Side-chain replacements in an antibody Fv modelled against the bacterial toxin RelE

Target, the addiction module toxin RelE: MVRIFVQTLSYMKLLDEKNITGLQEMIEDIILKNPHAGDVIPGLGGLRKLRVADPNRKKGKRGGLRILYLDVPKRELIYLIYLYGKDESENISNDVKKRIFTLVKAIKGE

Starting antibody Fv: VH: QVQLQQSGPELVRPGVSVKISCKGSGYNIKKHYMHWVKQSHAESLEWIGVISFFEDFINYNQKFKDKATMTVDISSSTAYLELARLTSEDSAIYYCARSPIYDAYFDYWGQGTLVTVSS VL: DIVMTQTPKFLLVSAGDKVTITCKASQSVNYQLTWYQQKPGQSPKLLIYYASRRAAGVPDRFTGSGYGTDFTFTISTVQAEDLAVYFCQQTFDIPMTFGGGTKVEIK

The two are predicted to dock like this:
Amino acid sequence: MVRIFVQTLSYMKLLDEKNITGLQEMIEDIILKNPHAGDVIPGLGGLRKLRVADPNRKKGKRGGLRILYLDVPKRELIYLIYLYGKDESENISNDVKKRIFTLVKAIKGE
Amino acid sequence: QVQLQQSGPELVRPGVSVKISCKGSGYNIKKHYMHWVKQSHAESLEWIGVISFFEDFINYNQKFKDKATMTVDISSSTAYLELARLTSEDSAIYYCARSPIYDAYFDYWGQGTLVTVSS
Amino acid sequence: DIVMTQTPKFLLVSAGDKVTITCKASQSVNYQLTWYQQKPGQSPKLLIYYASRRAAGVPDRFTGSGYGTDFTFTISTVQAEDLAVYFCQQTFDIPMTFGGGTKVEIK
């Protein structure tokens, strides 16, 4: 299976803010082995949410990370769209959903 | 017919500020980001930053954080770059360039605005 | 910042020659590597994105390849109109950085 990963500017900014060594490689490995590893988020055009452990998690810290991504198999692309911590929210806000949906529609040419 | 039309050349003295404009037409500005790029000479391109017309998204190259201010006017589809306290090192051609909101490659560029700082 | 080292700085070639330009990143940028062409007196023009994907309207003689840190841009049969400076740019991490450019001249 062939896929190219593309970090959107929103994801890139969020990834930089987390400053977690090795995180990107881990995420790509999981998704490349199974592009359907993340659960589809209803109403967001096929966007998936992947739950991963924080590789730099300090002892005693709770939480993991959530990766929002879109698999576009016809173009052999996987877009990495959003990133947040479990302790920030289990679900994303409606305002963030609207912004992400605009991005998903742009990716799909809608 | 995507078009990015920049304001004309600027000849200014050291210490003043300039504000460069970039008007976009022929495309949906809600599906694109605007970037600014400095070209000091033929083989020197530097990314200044990115700004959105429709969401609260802005990011600067740290090198330009205290030099450059990016703003947008949605109603006129115009992006602005303001350069503060100009020195001879700021003499360059400044480009606006758009990217899709899902990528960071620049598929259209403005014609460039020459800024010349002279004593 | 990710440093993009572009070689060679200058090429003087004949029409019909193959041109090869390389771009090396100081750390992995995966596939987020872009190539631009800037003809004399013009703005840069997008040729290649995602390392190997040609932009709309770009002739087949322009190709790109690579992954990670090592990238190659090729003009298979150079034409007089290809006289330009060519730049790579990484778009993997902020700040997005450019290579130093390669000036291609046709004798």
């Amino acid at each position: 299976m062939v896929r190219i990963f593309v970090q959107t500017l929103s994801y890139m900014k969020l990834l930089d803010e987390k400053n977690i060594t090795g995180l990107q490689e881990m995420i790509e490995d999981i998704i490349l082995k199974n592009p359907h590893a993340g659960d589809v988020i209803p109403g967001l055009g096929g966007l998936r949410k992947l739950r991963v452990a924080d590789p730099n998690r300090k002892k005693g810290k709770r939480g993991g990370l959530r990766i929002l991504y879109l698999d576009v198999p016809k173009r052999e692309l996987i877009y990495l769209i959003y990133l947040y911590g479990k302790d920030e929210s289990e679900n994303i806000s409606n305002d963030v959903k609207k912004r992400i949906f605009t991005l998903v529609k742009a990716i799909k040419g809608e | 017919q995507v078009q990015l039309q920049q304001s004309g050349p600027e000849l200014v003295r050291p210490g003043v500020s300039v504000k460069i404009s970039c008007k976009g037409s022929g495309y949906n500005i809600k599906k694109h980001y605007m970037h600014w790029v400095k070209q000091s000479h033929a083989e020197s391109l530097e990314w200044i930053g990115v700004i959105s017309f429709f969401e609260d998204f802005i990011n600067y190259n740290q090198k330009f954080k205290d030099k450059a201010t990016m703003t947008v006017d949605i109603s006129s589809s115009t992006a602005y770059l303001e350069l503060a306290r100009l020195t001879s090192e700021d003499s360059a051609i400044y480009y606006c360039a758009r990217s899709p909101i899902y990528d960071a490659y620049f598929d259209y560029w403005g014609q460039g605005t020459l800024v010349t700082v002279s004593s | 910042d990710i440093v993009m080292t572009q070689t060679p700085k200058f090429l003087l070639v004949s029409a019909g020659d193959k041109v090869t330009i390389t771009c090396k990143a100081s750390q992995s940028v995966n596939y987020q590597l872009t190539w631009y062409q800037q003809k004399p007196g013009q703005s840069p023009k997008l040729l290649i994105y995602y390392a190997s994907r040609r932009a709309a309207g770009v002739p087949d003689r322009f190709t790109g390849s690579g992954y990670g840190t090592d990238f190659t841009f090729t003009i298979s049969t150079v034409q007089a109109e290809d006289l330009a400076v060519y730049f790579c740019q990484q778009t993997f991490d902020i700040p997005m950085t450019f290579g130093g450019g390669t000036k291609v001249e046709i004798k």

The site on RelE combines strand residues (Ile4 to Gln7, Leu77 and Tyr79) with helical ones, including Leu9, Met12, Glu28 and the stretch from Arg99 to Ile107. Each chain is numbered sequentially, without an antibody numbering scheme. Antibody residues are marked heavy-chain or light-chain, and each round is compared with the parent, the best design up to that point. All structures and binding effects described here are computed, and only experiments could confirm them.

Round 1 makes light-chain Y50S and R53V in CDR-L2. The tyrosine packs against RelE Val6 and Leu77 and hydrogen-bonds to Tyr79, while the arginine contacts Leu77 and bonds to the Arg75 backbone. The variant scores far below the parent. No reliable complex emerges, perhaps because the short side chains cannot reach across the strands.

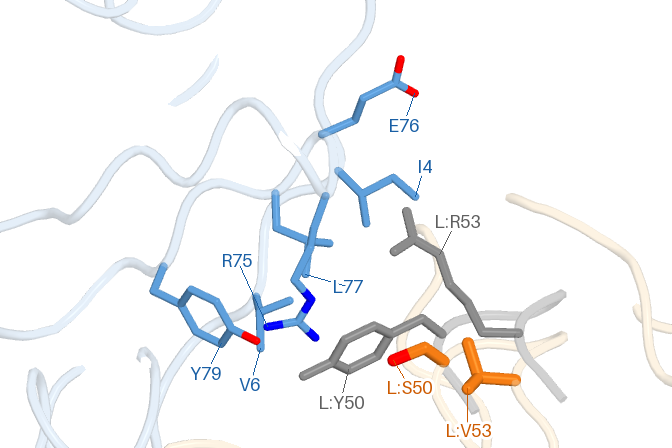
Light-chain Y50S and R53V beside RelE Val6, Arg75, Leu77 and Tyr79, with old side chains gray, new ones orange and target residues blue. Each close-up shows one of several predicted models, with close polar atoms joined by dashes; the text counts only contacts that most of the models share.

Round 2 combines light-chain N30L and F92I, where asparagine hydrogen-bonds to RelE Glu28 and phenylalanine rests on Gln7. The pair is predicted to be very harmful, and the binding position becomes uncertain. Leucine cannot supply the asparagine's hydrogen bond, although either replacement could be responsible.

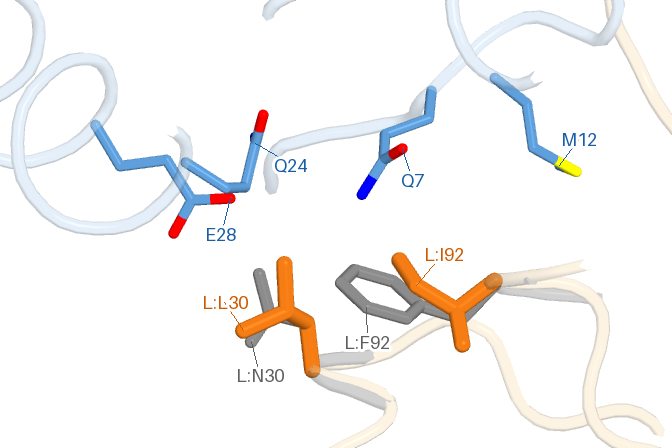
Light-chain N30L and F92I, laid onto the parent's pose, near RelE Gln7 and Glu28.

In round 3, heavy-chain D103T replaces an aspartate lying against RelE Val6, and light-chain F92R replaces the phenylalanine on Gln7. This design comes out ahead in the prediction and becomes the parent. The arginine hydrogen-bonds to Gln7 and forms a salt bridge with Glu28, while the threonine only grazes Val6 and Leu9. Matching an acidic patch and removing a charge beside a hydrophobic residue could both help, apparently outweighing losses such as the bond from light-chain Gln32 to the target's Gln7 backbone.

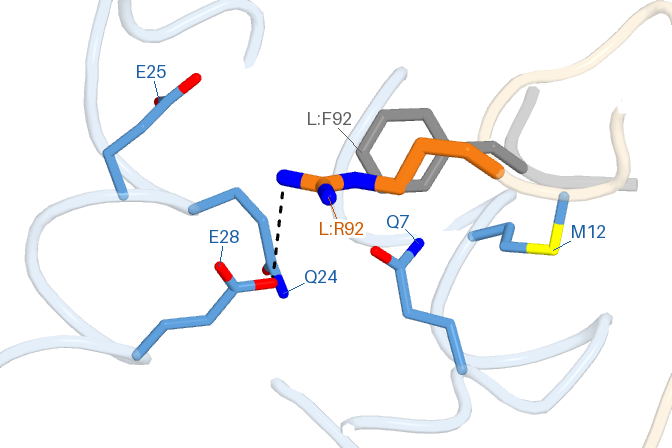
Light-chain F92R near RelE Gln7, Glu25 and Glu28.

Round 4 introduces heavy-chain Y102E and light-chain D93Q. The tyrosine packs on RelE Tyr79, Ala106 and Ile107, and the aspartate skims Met12. The replacements are predicted to be harmless but bring no clear gain, so the parent stays. Glutamate keeps the tyrosine's partners and glutamine remains peripheral, suggesting that the aromatic ring is dispensable.

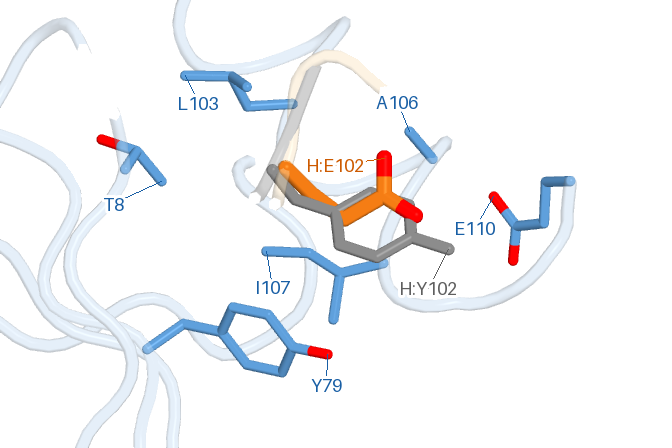
Heavy-chain Y102E beside RelE Tyr79, Ala106 and Ile107.

Round 5 tests light-chain R92S and I94L. The arginine engages RelE Gln7 and Glu28, and the isoleucine contacts Met12 and Lys13. The result scores below the parent. The antibody docks differently, with the serine near the target's Lys59 and the leucine on its Arg57. Losing the arginine's polar bonds may loosen the original arrangement.

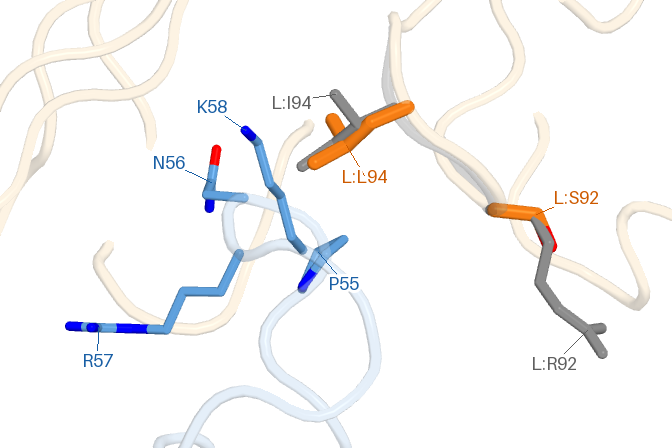
Light-chain R92S and I94L, with the parent laid onto the new pose, near RelE Pro55 to Lys58.

Round 6 changes CDR-H3 with heavy-chain I101S and Y102L. The isoleucine sits on RelE Thr102, Leu103 and Ala106, and the tyrosine on Tyr79, Ala106 and Ile107. The variant falls far behind in the prediction, without a dependable docking position. Since round 4 tolerates losing the tyrosine, the isoleucine's hydrophobic packing is the likelier loss.

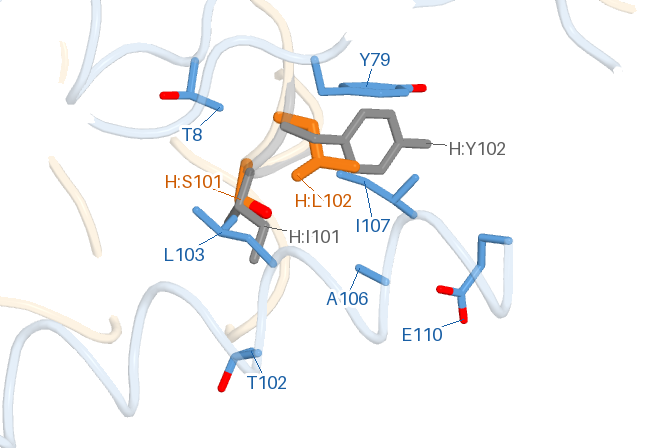
Heavy-chain I101S and Y102L beside RelE Tyr79, Leu103, Ala106 and Ile107.

Round 7 pairs heavy-chain Y102D, at the tyrosine on RelE Tyr79, Ala106 and Ile107, with light-chain D93E, at the aspartate bordering Met12. It scores about level with the parent, which is retained. The new aspartate hydrogen-bonds to Tyr79 and still touches Ile107, perhaps offsetting reduced packing, while the glutamate stays marginal.

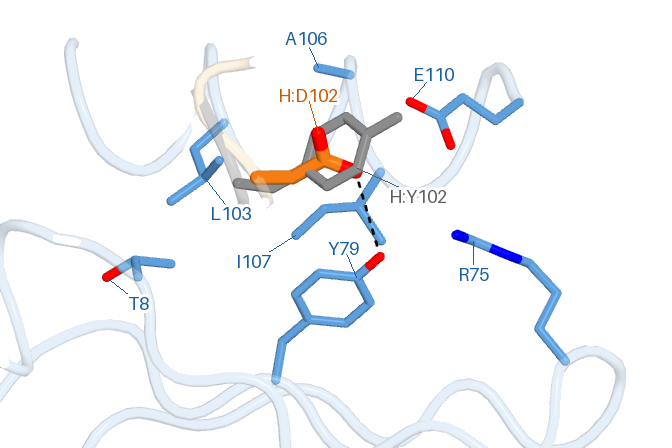
Heavy-chain Y102D near RelE Arg75, Tyr79 and Ile107.

In round 8, heavy-chain Y33L and F57G replace aromatic residues that both contact RelE Leu9, the phenylalanine also touching Ser10. The predicted effect is strongly harmful. The new leucine still meets Leu9, but glycine makes no lasting contact, and heavy-chain Ala104 and light-chain Ile94 lose their packing on the target's Leu9 and Met12, respectively. Removing both rings probably leaves this hydrophobic patch poorly covered.

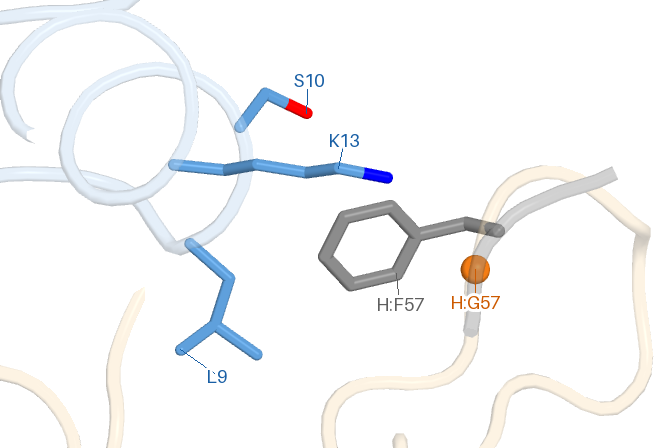
Heavy-chain F57G beside RelE Leu9, Ser10 and Lys13.

Round 9 makes heavy-chain F57I, at the ring on RelE Leu9 and Ser10, and light-chain Y31H, at a tyrosine on Ile4. The variant scores above the parent and takes its place. Isoleucine only brushes its neighbours, histidine keeps the Ile4 contact, and light-chain Gln32 regains its bond to the target's Gln7 backbone. Salt bridges to RelE Arg99 and Glu28 disappear, however, so the contacts do not readily explain the gain.

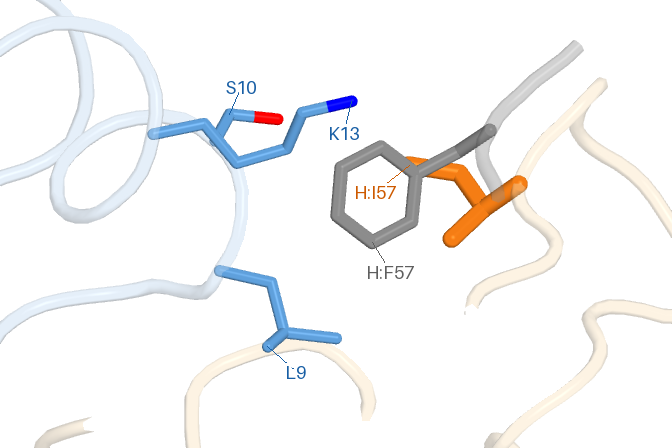
Heavy-chain F57I beside RelE Leu9, Ser10 and Lys13.

Round 10 brings light-chain N30S and Y50R. The asparagine now lies loosely by RelE Gln7 and Glu28, whereas the tyrosine covers Ile4, Val6 and Leu77. This combination comes out far behind in the prediction and yields no trustworthy complex. As with serine in round 1, arginine may be a poor substitute for a ring on these hydrophobic strands.

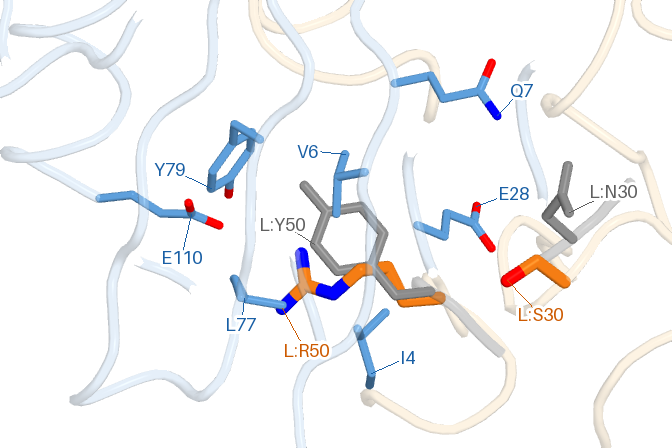
Light-chain Y50R and N30S near RelE Ile4, Val6, Gln7, Glu28 and Leu77.

Round 11 tests heavy-chain V50S and I101S, replacing a valine on RelE Leu9 and the isoleucine on Thr102, Leu103 and Ala106. It scores below the parent. The first serine still contacts Leu9, but the second scarcely reaches Thr8 and Leu103. Light-chain Arg92 gains salt bridges to the target's Glu25 and Glu28, which apparently cannot compensate for the lost packing.

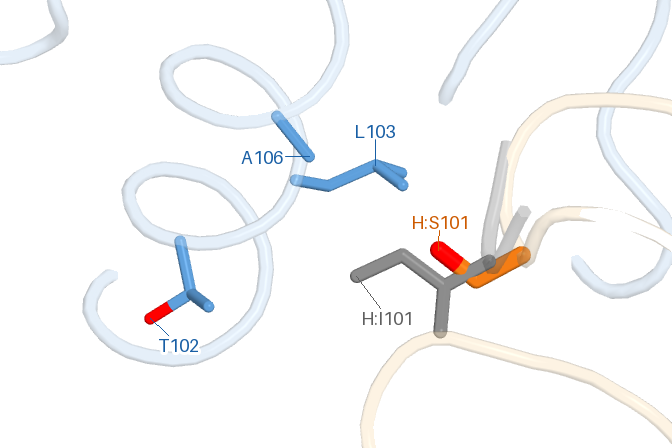
Heavy-chain I101S facing RelE Thr102, Leu103 and Ala106.

Round 12 combines heavy-chain K31V, at a lysine on RelE Ala106, with heavy-chain I101R, at the isoleucine on the same helix. These replacements are predicted to be very harmful. The antibody shifts, with valine still on Ala106 and arginine touching Leu103 and bonding to the Arg99 backbone. A long, charged side chain seems to fit this surface less well than isoleucine.

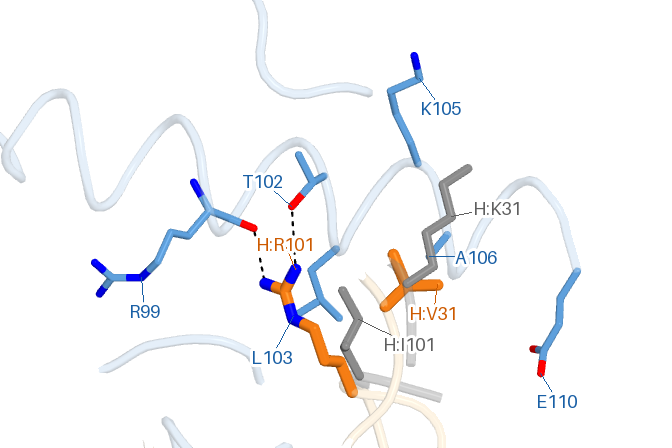
Heavy-chain I101R and K31V beside RelE Arg99, Leu103 and Ala106.

In round 13, heavy-chain I101L alters the isoleucine on RelE Thr102, Leu103 and Ala106, and light-chain R92A removes an arginine now bonded to Gln7 and paired with Asp16. The design scores far below the parent. It docks in another way, with leucine grazing the target's Ile20 and alanine making no persistent contact. Because the arginine's bonds vanish too, leucine's different branching cannot be singled out.

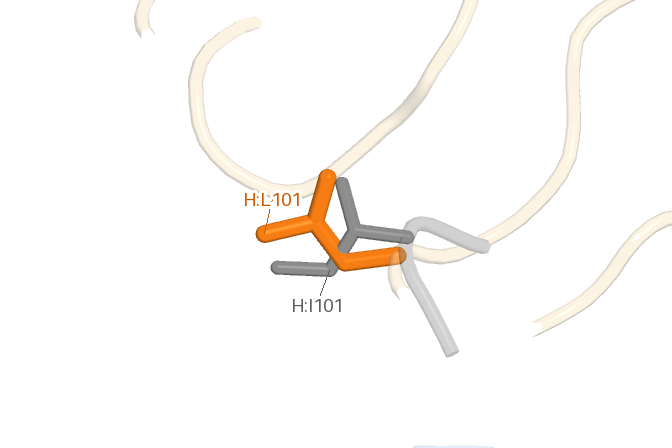
Heavy-chain I101L, with the parent laid onto the new pose and no RelE residue close enough to draw.

Round 14 makes heavy-chain Y33W and light-chain I94V, both at residues packed against RelE Leu9. The prediction puts the variant far behind, and its placement is unresolved. Tryptophan may crowd Leu9 or valine may leave a gap, but there are no reliable contacts to tell.

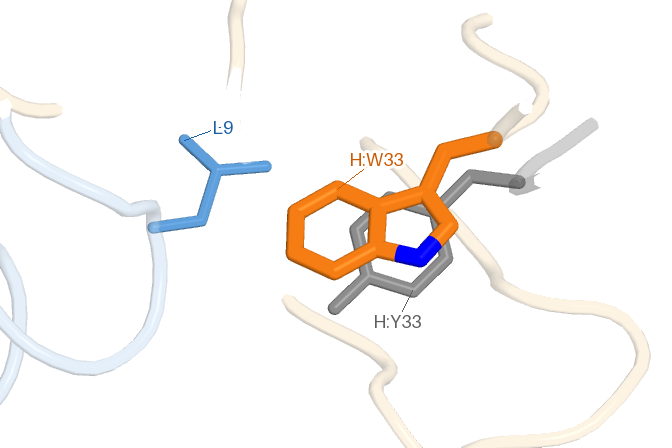
Heavy-chain Y33W beside RelE Leu9.

Round 15 introduces heavy-chain N59S and light-chain S52F, at residues that lightly touch RelE Lys13 and Ile4, respectively. The pair is predicted to be harmful. The new serine has no stable partner, and phenylalanine packs on Ile4 while light-chain Tyr50 loses that contact. The added ring may simply compete with an existing one.

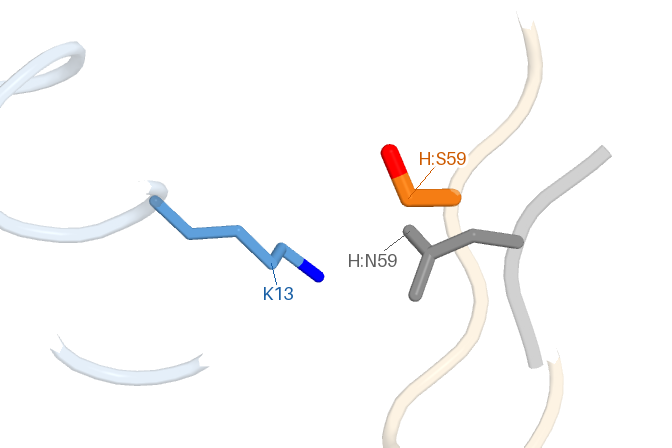
Heavy-chain N59S near RelE Lys13.

Round 16 tests heavy-chain I57V and A104L. The isoleucine brushes RelE Leu9 and Ser10, and the alanine has no consistent contact. The variant comes out ahead in the prediction and is kept. Valine stays at the margin, while leucine packs on Leu9 and Met12, plausibly filling space that alanine leaves empty. Light-chain Asn30, His31 and Tyr67 also gain contacts with the target's Glu25, Phe5 backbone and Glu28, respectively, so the benefit may be distributed.

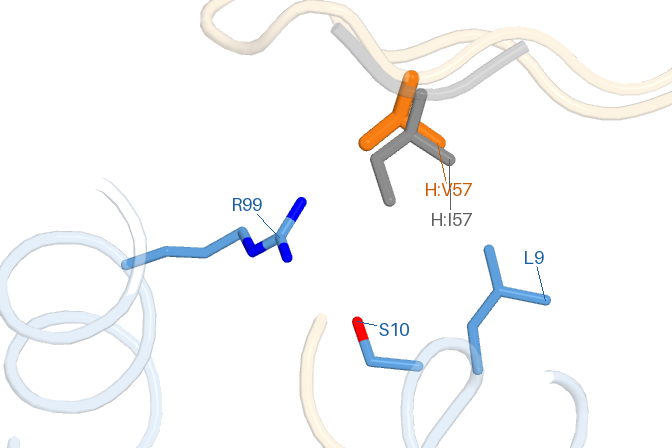
Heavy-chain I57V near RelE Leu9, Ser10 and Arg99.

The design from round 16 is the best overall, scoring far above the start with a confidently modelled interface. It carries heavy-chain F57V, D103T and A104L and light-chain Y31H and F92R.

Final sequence: VH: QVQLQQSGPELVRPGVSVKISCKGSGYNIKKHYMHWVKQSHAESLEWIGVISFFEDVINYNQKFKDKATMTVDISSSTAYLELARLTSEDSAIYYCARSPIYTLYFDYWGQGTLVTVSS VL: DIVMTQTPKFLLVSAGDKVTITCKASQSVNHQLTWYQQKPGQSPKLLIYYASRRAAGVPDRFTGSGYGTDFTFTISTVQAEDLAVYFCQQTRDIPMTFGGGTKVEIK

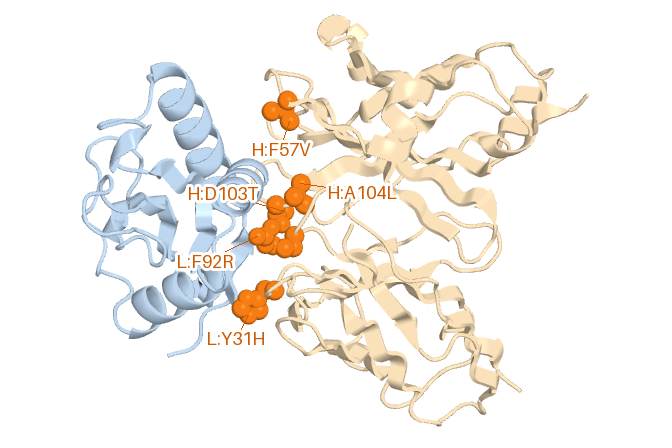
The final complex, with RelE pale blue, the antibody pale orange and side chains that differ from the start as orange spheres.

The predictions favor close hydrophobic packing combined with a polar edge, although paired replacements leave individual contributions uncertain. Heavy-chain Ile101 suits the RelE helix at Thr102, Leu103 and Ala106. Heavy-chain Tyr33 and Leu104 and light-chain Ile94 cover the target's Leu9 and Met12, and light-chain Tyr50 lays a ring over its Ile4, Val6 and Leu77, supported by light-chain Arg53. Around RelE Gln7 and the nearby acidic residues, the models favor hydrogen-bond donors and positive charge, as supplied by light-chain Asn30 and Arg92.

There is more freedom at heavy-chain position 102, which accepts acidic residues, at heavy-chain position 57, where smaller branched side chains serve, and at light-chain position 93. The predictions argue against small polar or charged residues at heavy-chain position 101 and light-chain position 50, resizing heavy-chain Tyr33, shortening light-chain Arg92, or adding bulk beside the already covered RelE Ile4.